# Side chains at the interface of a Salmolysin minibinder

The starting design is a 79-residue minibinder that lays two helices against its target, Salmolysin from Bacillota. All structures and binding effects described here are computed predictions, not measurements.

Target sequence: MNDSFHYLSMANHMMVQKKLMEQLKDTGLTLGQPKVLDYLKDHDGASQKEIAAGCLIEAGSLTSILNRMEEKGLIERKMLNGNRRTFHIFMTESGKKNQKLVEETFEKIEETALNNISEEEQKVFMEIFHRIYRNLAEIK

Starting design: MTQEELKELEEVVVEMIKQYGILADDLARFSRKFKKNMEKYSPGDQEEILQLYADERKYIEDQLEMIADAYQEVKALLQ

The binder's first helix runs from target Met14, Met15 and Lys18, past the loop holding Leu31, to Arg68 and Glu71. Its second helix meets the target between Ile57 and Ser64, where a loop leads into a helix, and forms salt bridges with target Arg85.

Each candidate is made from, and compared with, the parent sequence, meaning the best design so far. Substitutions are always in the binder.

## 1. Leu27Asn

Leu27, in the first helix, only grazes target Ser64. Leu27Asn is predicted to be strongly favorable for binding, and it enters the parent sequence.

Asn27 makes just as little contact, but binder Tyr53 now meets target Thr63, and binder Glu56 settles against target Gly60 and Ser64, while binder Tyr59 leaves Gly60. A polar amide may suit this polar neighborhood better than leucine does.

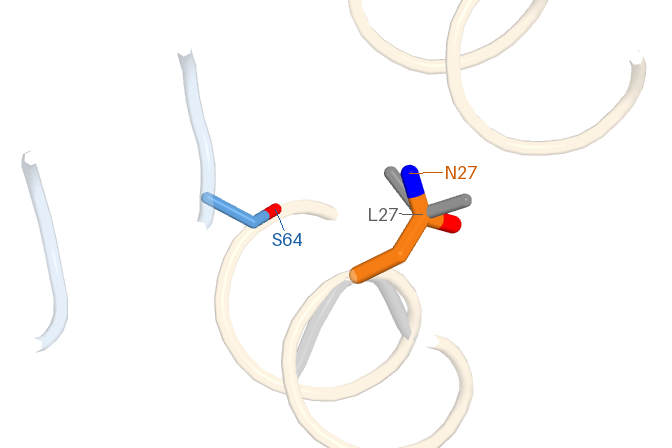
Leu27Asn near target Ser64, with the old side chain in gray, the new one in orange and the target in blue. In every panel, a dashed line is a polar contact in that particular model; the discussion ignores those that don't recur across predictions.

## 2. Asp26Glu/Glu56Met

Asp26, in the first helix, forms a salt bridge with target Arg68. Glu56, in the second, hydrogen-bonds to the backbone of target Thr63 and Ser64 and to the Ser64 side chain. For binding to the target, the pair is predicted to be highly detrimental.

No reliable bound arrangement emerges. Methionine cannot reproduce a carboxylate's hydrogen bonds, which is a plausible cause, although the longer acid at position 26 may contribute.

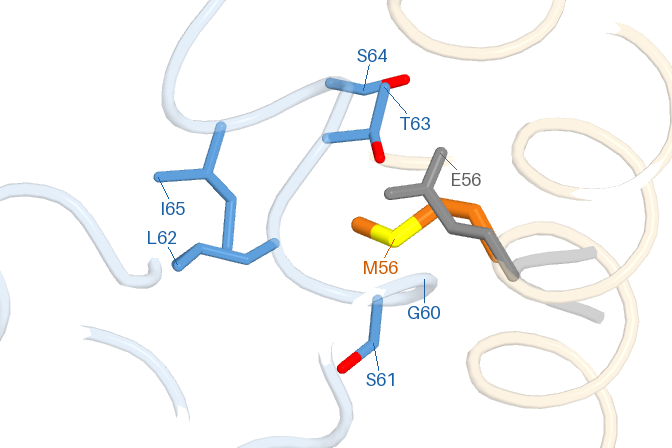
Glu56Met beside target residues Gly60 through Ile65.

## 3. Tyr59Met

Let's talk about Tyr59Met, which replaces a second-helix ring resting on target Glu58 and Ser61. It hurts predicted binding.

Met59 keeps the Glu58 contact but loses Ser61. Gains elsewhere, including a salt bridge from binder Glu11 to target Lys18, do not compensate. A broad ring probably covers this loop better than a flexible chain.

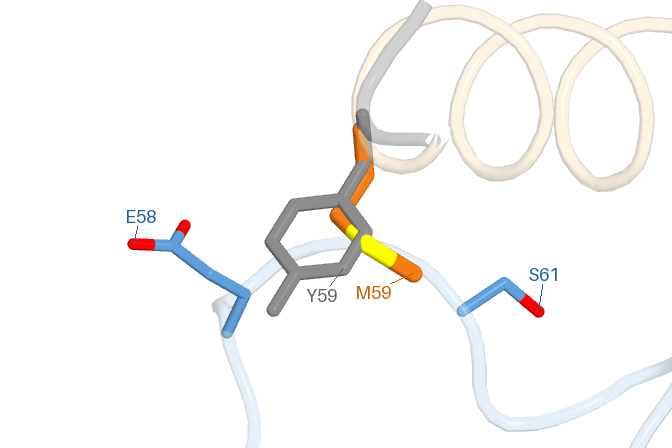
Tyr59Met with target Glu58 and Ser61.

## 4. Tyr20Ile

Tyr20, in the first helix, lies against target Leu31. Tyr20Ile is computed to be strongly unfavorable for binding.

The binder's placement becomes too uncertain to assign contacts. Isoleucine is hydrophobic, but it is shorter and branches near the backbone, so it may fail to fill the space beside the target loop.

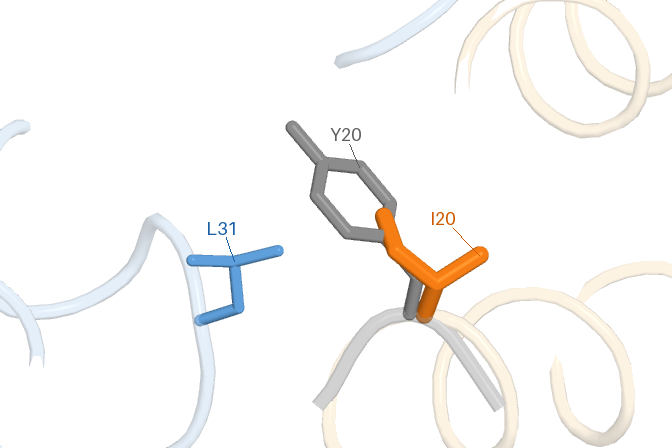
Tyr20Ile next to target Leu31.

## 5. Glu56Lys

Besides its hydrogen bonds to target Thr63 and Ser64, binder Glu56 touches target Gly60 and Ser61. For modelled binding, Glu56Lys is severely detrimental.

No dependable complex is predicted, and here position 56 alone is responsible. The first turn of a helix exposes backbone NH groups and carries a partial positive charge. This target site therefore probably welcomes an acid and disfavors lysine.

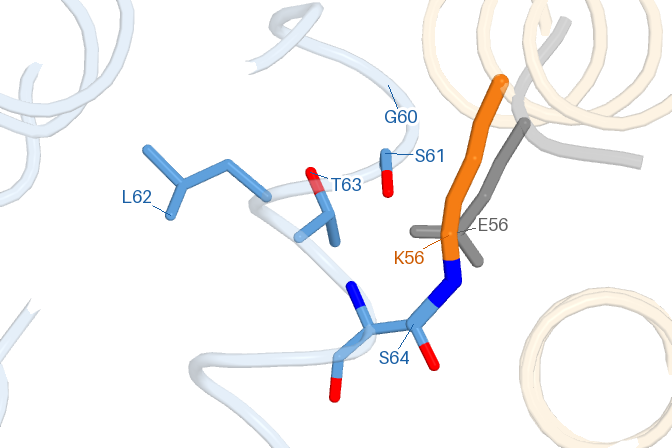
Glu56Lys facing target residues Gly60 through Ser64.

## 6. Arg29Tyr/Glu56Arg

Consider Arg29Tyr/Glu56Arg. Arg29, in the first helix, pairs with target Glu71 while sitting near the like charge of target Arg68, and Glu56 caps the target helix at Thr63 and Ser64. The pair badly hurts predicted binding.

The new contacts cannot be read with confidence. Another positive residue at position 56 is a likely cause, given the lysine result, but the effect of Tyr29 cannot be separated out.

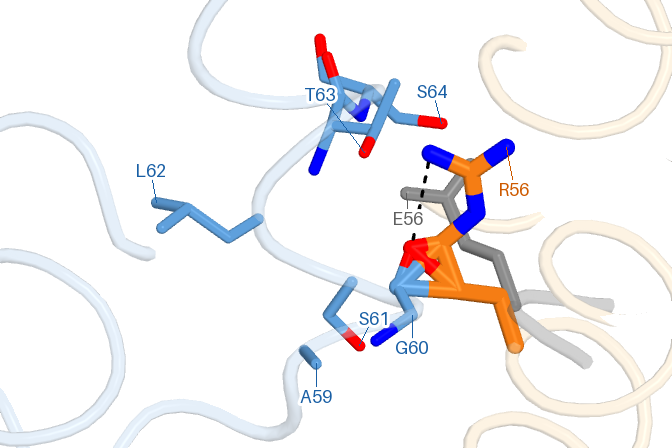
Glu56Arg with target residues Ala59 through Ser64.

## 7. Ala70Phe/Leu77Ala

In the second helix, Ala70 hardly reaches target Met10, and Leu77 only brushes target Asn2. Ala70Phe/Leu77Ala is favorable for predicted binding, and both substitutions are carried forward.

Phe70 lies against target Tyr7, Met10 and Met14, while Ala77 stays marginal. Binder Glu8 also gains target Met15, and binder Met16 gains target Leu31. Covering a hydrophobic patch with a ring is the likeliest explanation, though neither substitution is tested alone.

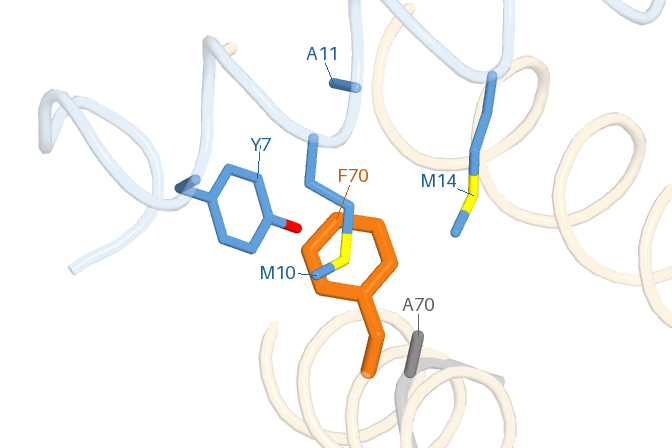
Ala70Phe among target Tyr7, Met10, Ala11 and Met14.

## 8. Asn27Gln

Binder Asn27 has only a glancing contact with target Ser64. For binding to the target, Asn27Gln is predicted to be about neutral, so asparagine stays.

Gln27 is equally peripheral. Binder Met16 loses target Leu31 and binder Leu23 loses target Ile65, at no evident cost. The similar showing of the two amides suggests that polarity matters more here than length.

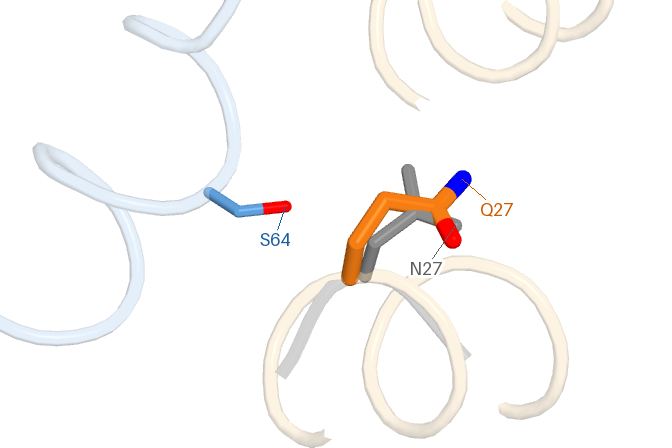
Asn27Gln close to target Ser64.

## 9. Asp26Gly/Ala77Val

Let's talk about Asp26Gly/Ala77Val. Asp26 leans on target Arg68 in a salt bridge, whereas Ala77 scarcely meets target Asn2. Together the substitutions greatly hurt computed binding.

The binder finds no well-defined position on the target. Glycine both removes the charge pair and tends to destabilize helices, making it the stronger suspect, although valine is also a poorer helix former than alanine.

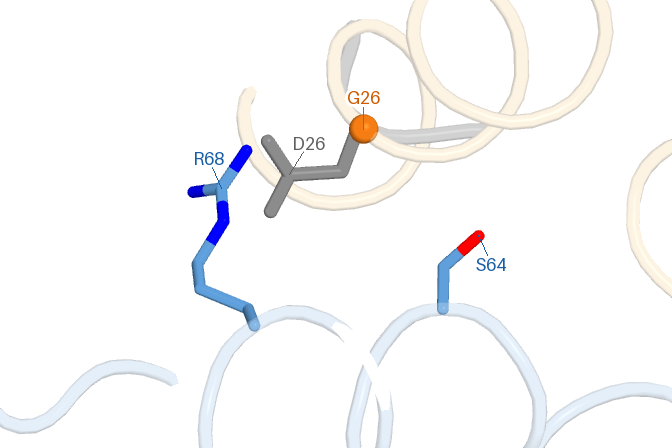
Asp26Gly with target Ser64 and Arg68.

## 10. Asp55Thr

Asp55, in the second helix, has no persistent contact with the target. Asp55Thr is predicted to be unfavorable for binding.

Thr55 has no steady partner either, and binder Met16 loses target Leu31 some distance away. The contacts do not really explain this result. One possibility is that a beta-branched residue disturbs the helix next to binder Glu56.

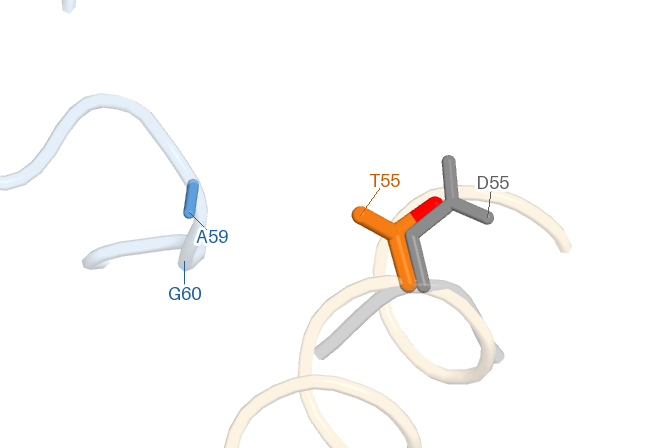
Asp55Thr with target Ala59 and Gly60.

## 11. Ile67Met

Ile67, in the second helix, rests on target Met14. For computed binding, Ile67Met is essentially neutral, and the parent sequence keeps isoleucine.

Met67 makes the same contact. The position appears to accept either a branched or an unbranched hydrophobic side chain of about this size.

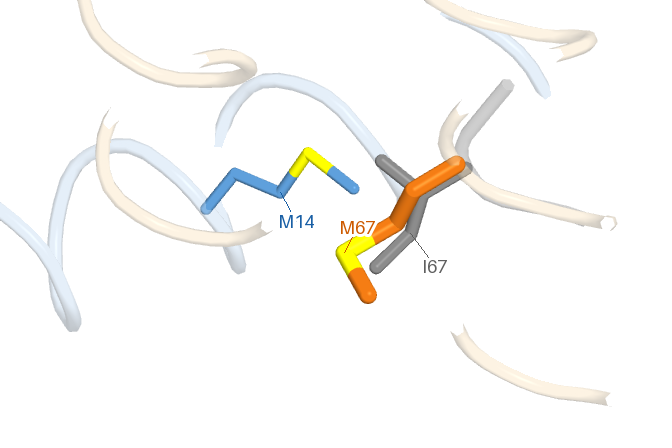
Ile67Met against target Met14.

## 12. Phe30Leu

Now take Phe30Leu, in the first helix, where the ring spans target Ser64, Asn67, Arg68 and Glu71. It sharply hurts predicted binding.

Leu30 retains only Asn67. Among other losses, binder Glu56 gives up its hydrogen bond to the target Thr63 backbone. Polar residues also offer surfaces to pack against, and a flat ring probably spreads across this helix face in a way leucine cannot.

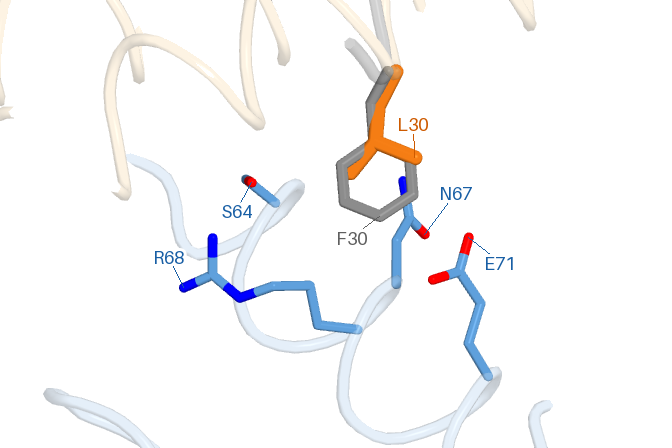
Phe30Leu opposite target Ser64, Asn67, Arg68 and Glu71.

## 13. Glu56Asp

Binder Glu56 touches target Ser61 and hydrogen-bonds to target Thr63 and Ser64. Glu56Asp, which shortens the side chain and keeps its charge, is unfavorable for modelled binding.

Asp56 keeps the Ser64 hydrogen bonds and adds a backbone-to-backbone bond with target Gly60, but loses the bond to the Thr63 backbone. Binder Phe30 also leaves target Ser64. The penalty is milder than with lysine, suggesting that charge preserves the site while glutamate's reach gives the better fit.

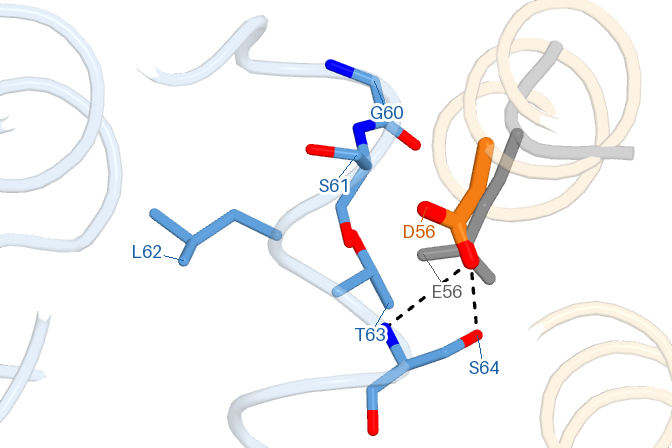
Glu56Asp alongside target residues Gly60 through Ser64.

## 14. Leu6Met/Val12Ala

In the first helix, Leu6 contacts target Tyr7, and Val12 sits among target Met14, Met15 and Lys18. For binding to the target, the pair is predicted to be beneficial, and both join the parent sequence.

Met6 only skims Tyr7, while Ala12 keeps all of valine's partners. Salt bridges form from binder Glu11 to target Lys18 and from binder Glu48 to target Arg85, and binder Ile22 meets target Thr30. Small, helix-favoring alanine may seat the helix better, though Met6 could share the credit.

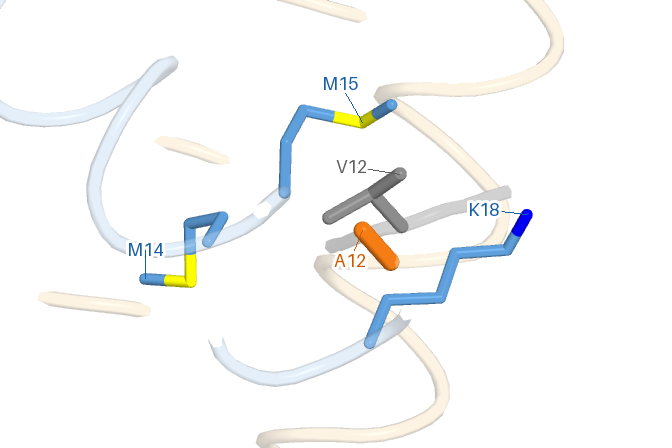
Val12Ala amid target Met14, Met15 and Lys18.

## 15. Tyr20Leu

Let's talk about Tyr20Leu, another replacement of the ring that lies on target Leu31. It is expected to hurt binding.

Leu20 still touches Leu31, but binder Leu23 no longer does. Binder Tyr59 loses target Gly60, and the bridge from binder Glu48 to target Arg85 disappears. Since leucine and isoleucine both fall short, tyrosine's size or shape seems to matter beyond simple hydrophobicity.

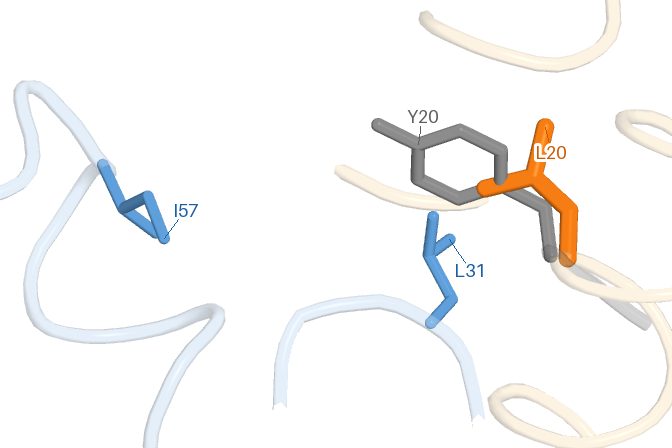
Tyr20Leu with target Leu31 and Ile57.

## 16. Ala12Glu

Binder Ala12 nestles against target Met14, Met15 and Lys18. Ala12Glu is predicted to be very unfavorable for binding.

Glu12 touches Met15 and Lys18 but loses Met14. It forms no salt bridge with the lysine, and binder Glu11 loses its own. Despite the positive charge nearby, this spot is probably too tight and nonpolar for a carboxylate.

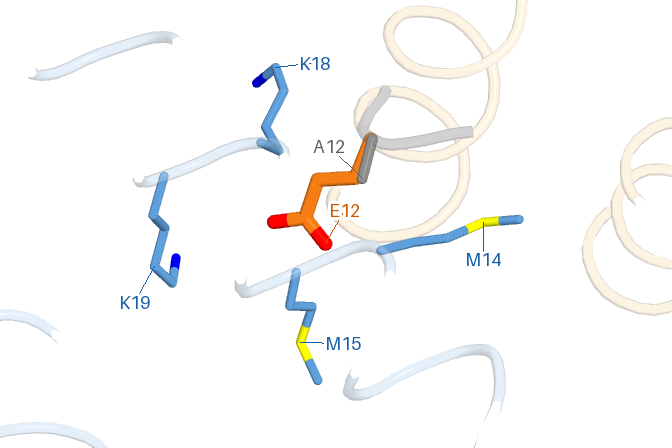
Ala12Glu near target Met14, Met15, Lys18 and Lys19.

## 17. Arg29Gly/Ile60Ala

Binder Arg29 bridges to target Glu71, and Ile60, in the second helix, contacts target Ser61. For predicted binding, trimming both is detrimental.

Neither new residue holds a steady target contact. Binder Asp26 loses its packing against target Arg68, and binder Glu56 shifts its packing from target Ser64 to Gly60 and Thr63. Lost contacts and glycine's flexibility could each contribute.

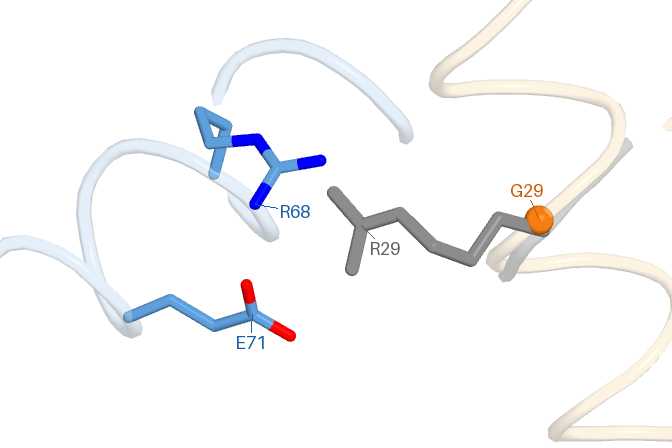
Arg29Gly with target Arg68 and Glu71.

## 18. Tyr53Asn/Phe70Val

Consider Tyr53Asn/Phe70Val, both in the second helix. Tyr53 rests on target Thr63 and hydrogen-bonds to target Asn67, while Phe70 covers target Tyr7, Met10, Ala11 and Met14. The pair severely hurts modelled binding.

Asn53 has no lasting contact, and Val70 reaches only Met10. Binder Phe30 also slips off target Ser64 and Arg68. The smaller side chains probably cannot span the gap to the target, although their separate costs are unknown.

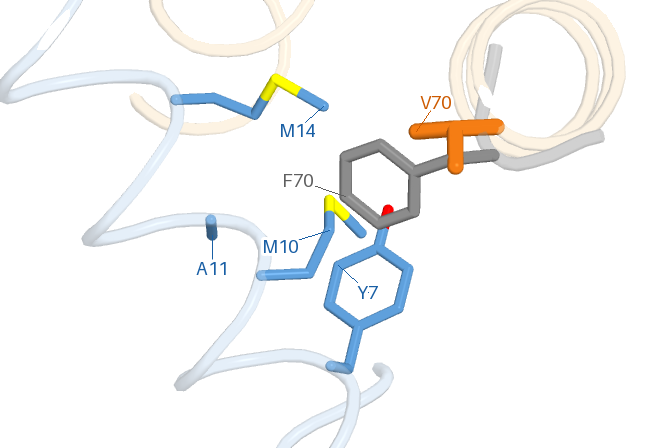
Phe70Val facing target Tyr7, Met10, Ala11 and Met14.

## 19. Met16Gln/Ile22Gln

In the first helix, Met16 touches target Met14, Gln17 and Leu31, and Ile22 touches target Thr30. Met16Gln/Ile22Gln is roughly neutral for predicted binding and is not carried forward.

Gln16 keeps Met14 and Gln17, while Gln22 makes little contact with Thr30. Among other shifts, binder Leu23 trades target Leu31 for Ser61. Glutamine resembles methionine in length, and both positions may be exposed enough to tolerate an amide.

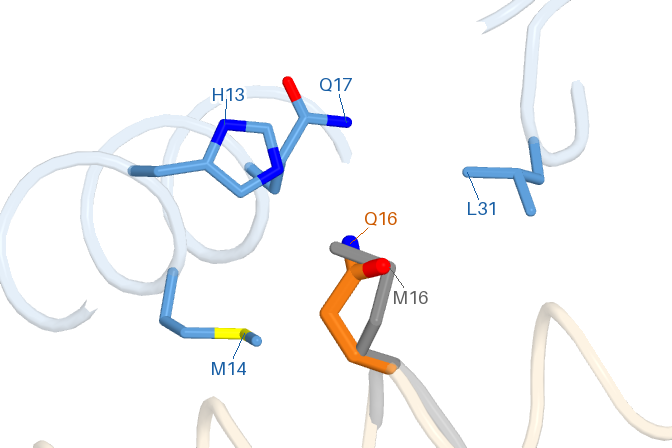
Met16Gln with target His13, Met14, Gln17 and Leu31.

## What the target asks of a binder

The best design overall is candidate 14, which carries Leu6Met/Val12Ala/Leu27Asn/Ala70Phe/Leu77Ala. It ranks far above the starting design in predicted binding, and its interface is modelled with confidence.

Final design: MTQEEMKELEEAVVEMIKQYGILADDNARFSRKFKKNMEKYSPGDQEEILQLYADERKYIEDQLEMIADFYQEVKAALQ

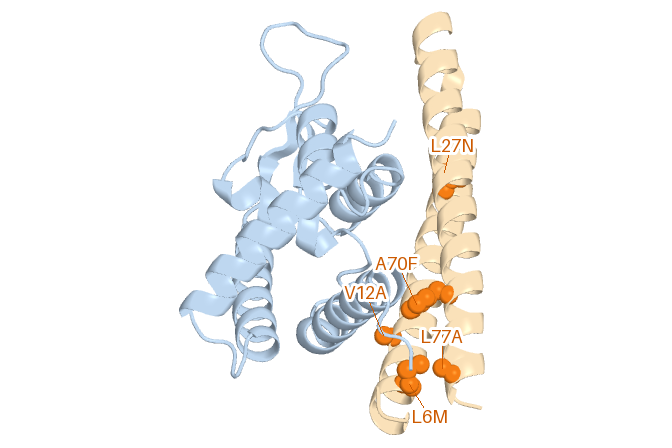
The whole final complex, with the target in pale blue, the binder in pale orange and side chains that differ from the start as orange spheres.

The predictions favor glutamate at binder position 56, where it accepts hydrogen bonds from the start of a target helix. They also favor aromatic side chains across the binder's face: Tyr20 on target Leu31, Phe30 on the target helix from Ser64 to Glu71, and Tyr59 on the target loop around Ser61. Paired substitutions point, less directly, to Phe70 on the patch around target Met10, Tyr53 by target Thr63 and Asn67, and Asp26 opposite target Arg68. The same caution applies to keeping binder Arg29 and Ile60.

Elsewhere in the binder, the predictions favor a polar amide at position 27, a small nonpolar residue at 12 and aspartate over threonine at 55. They tolerate methionine at 67 and glutamines at 16 and 22 together. They argue against a positive or shortened side chain at 56, an acid at 12, aliphatic replacements for the interface rings and, more tentatively, glycine within the first helix.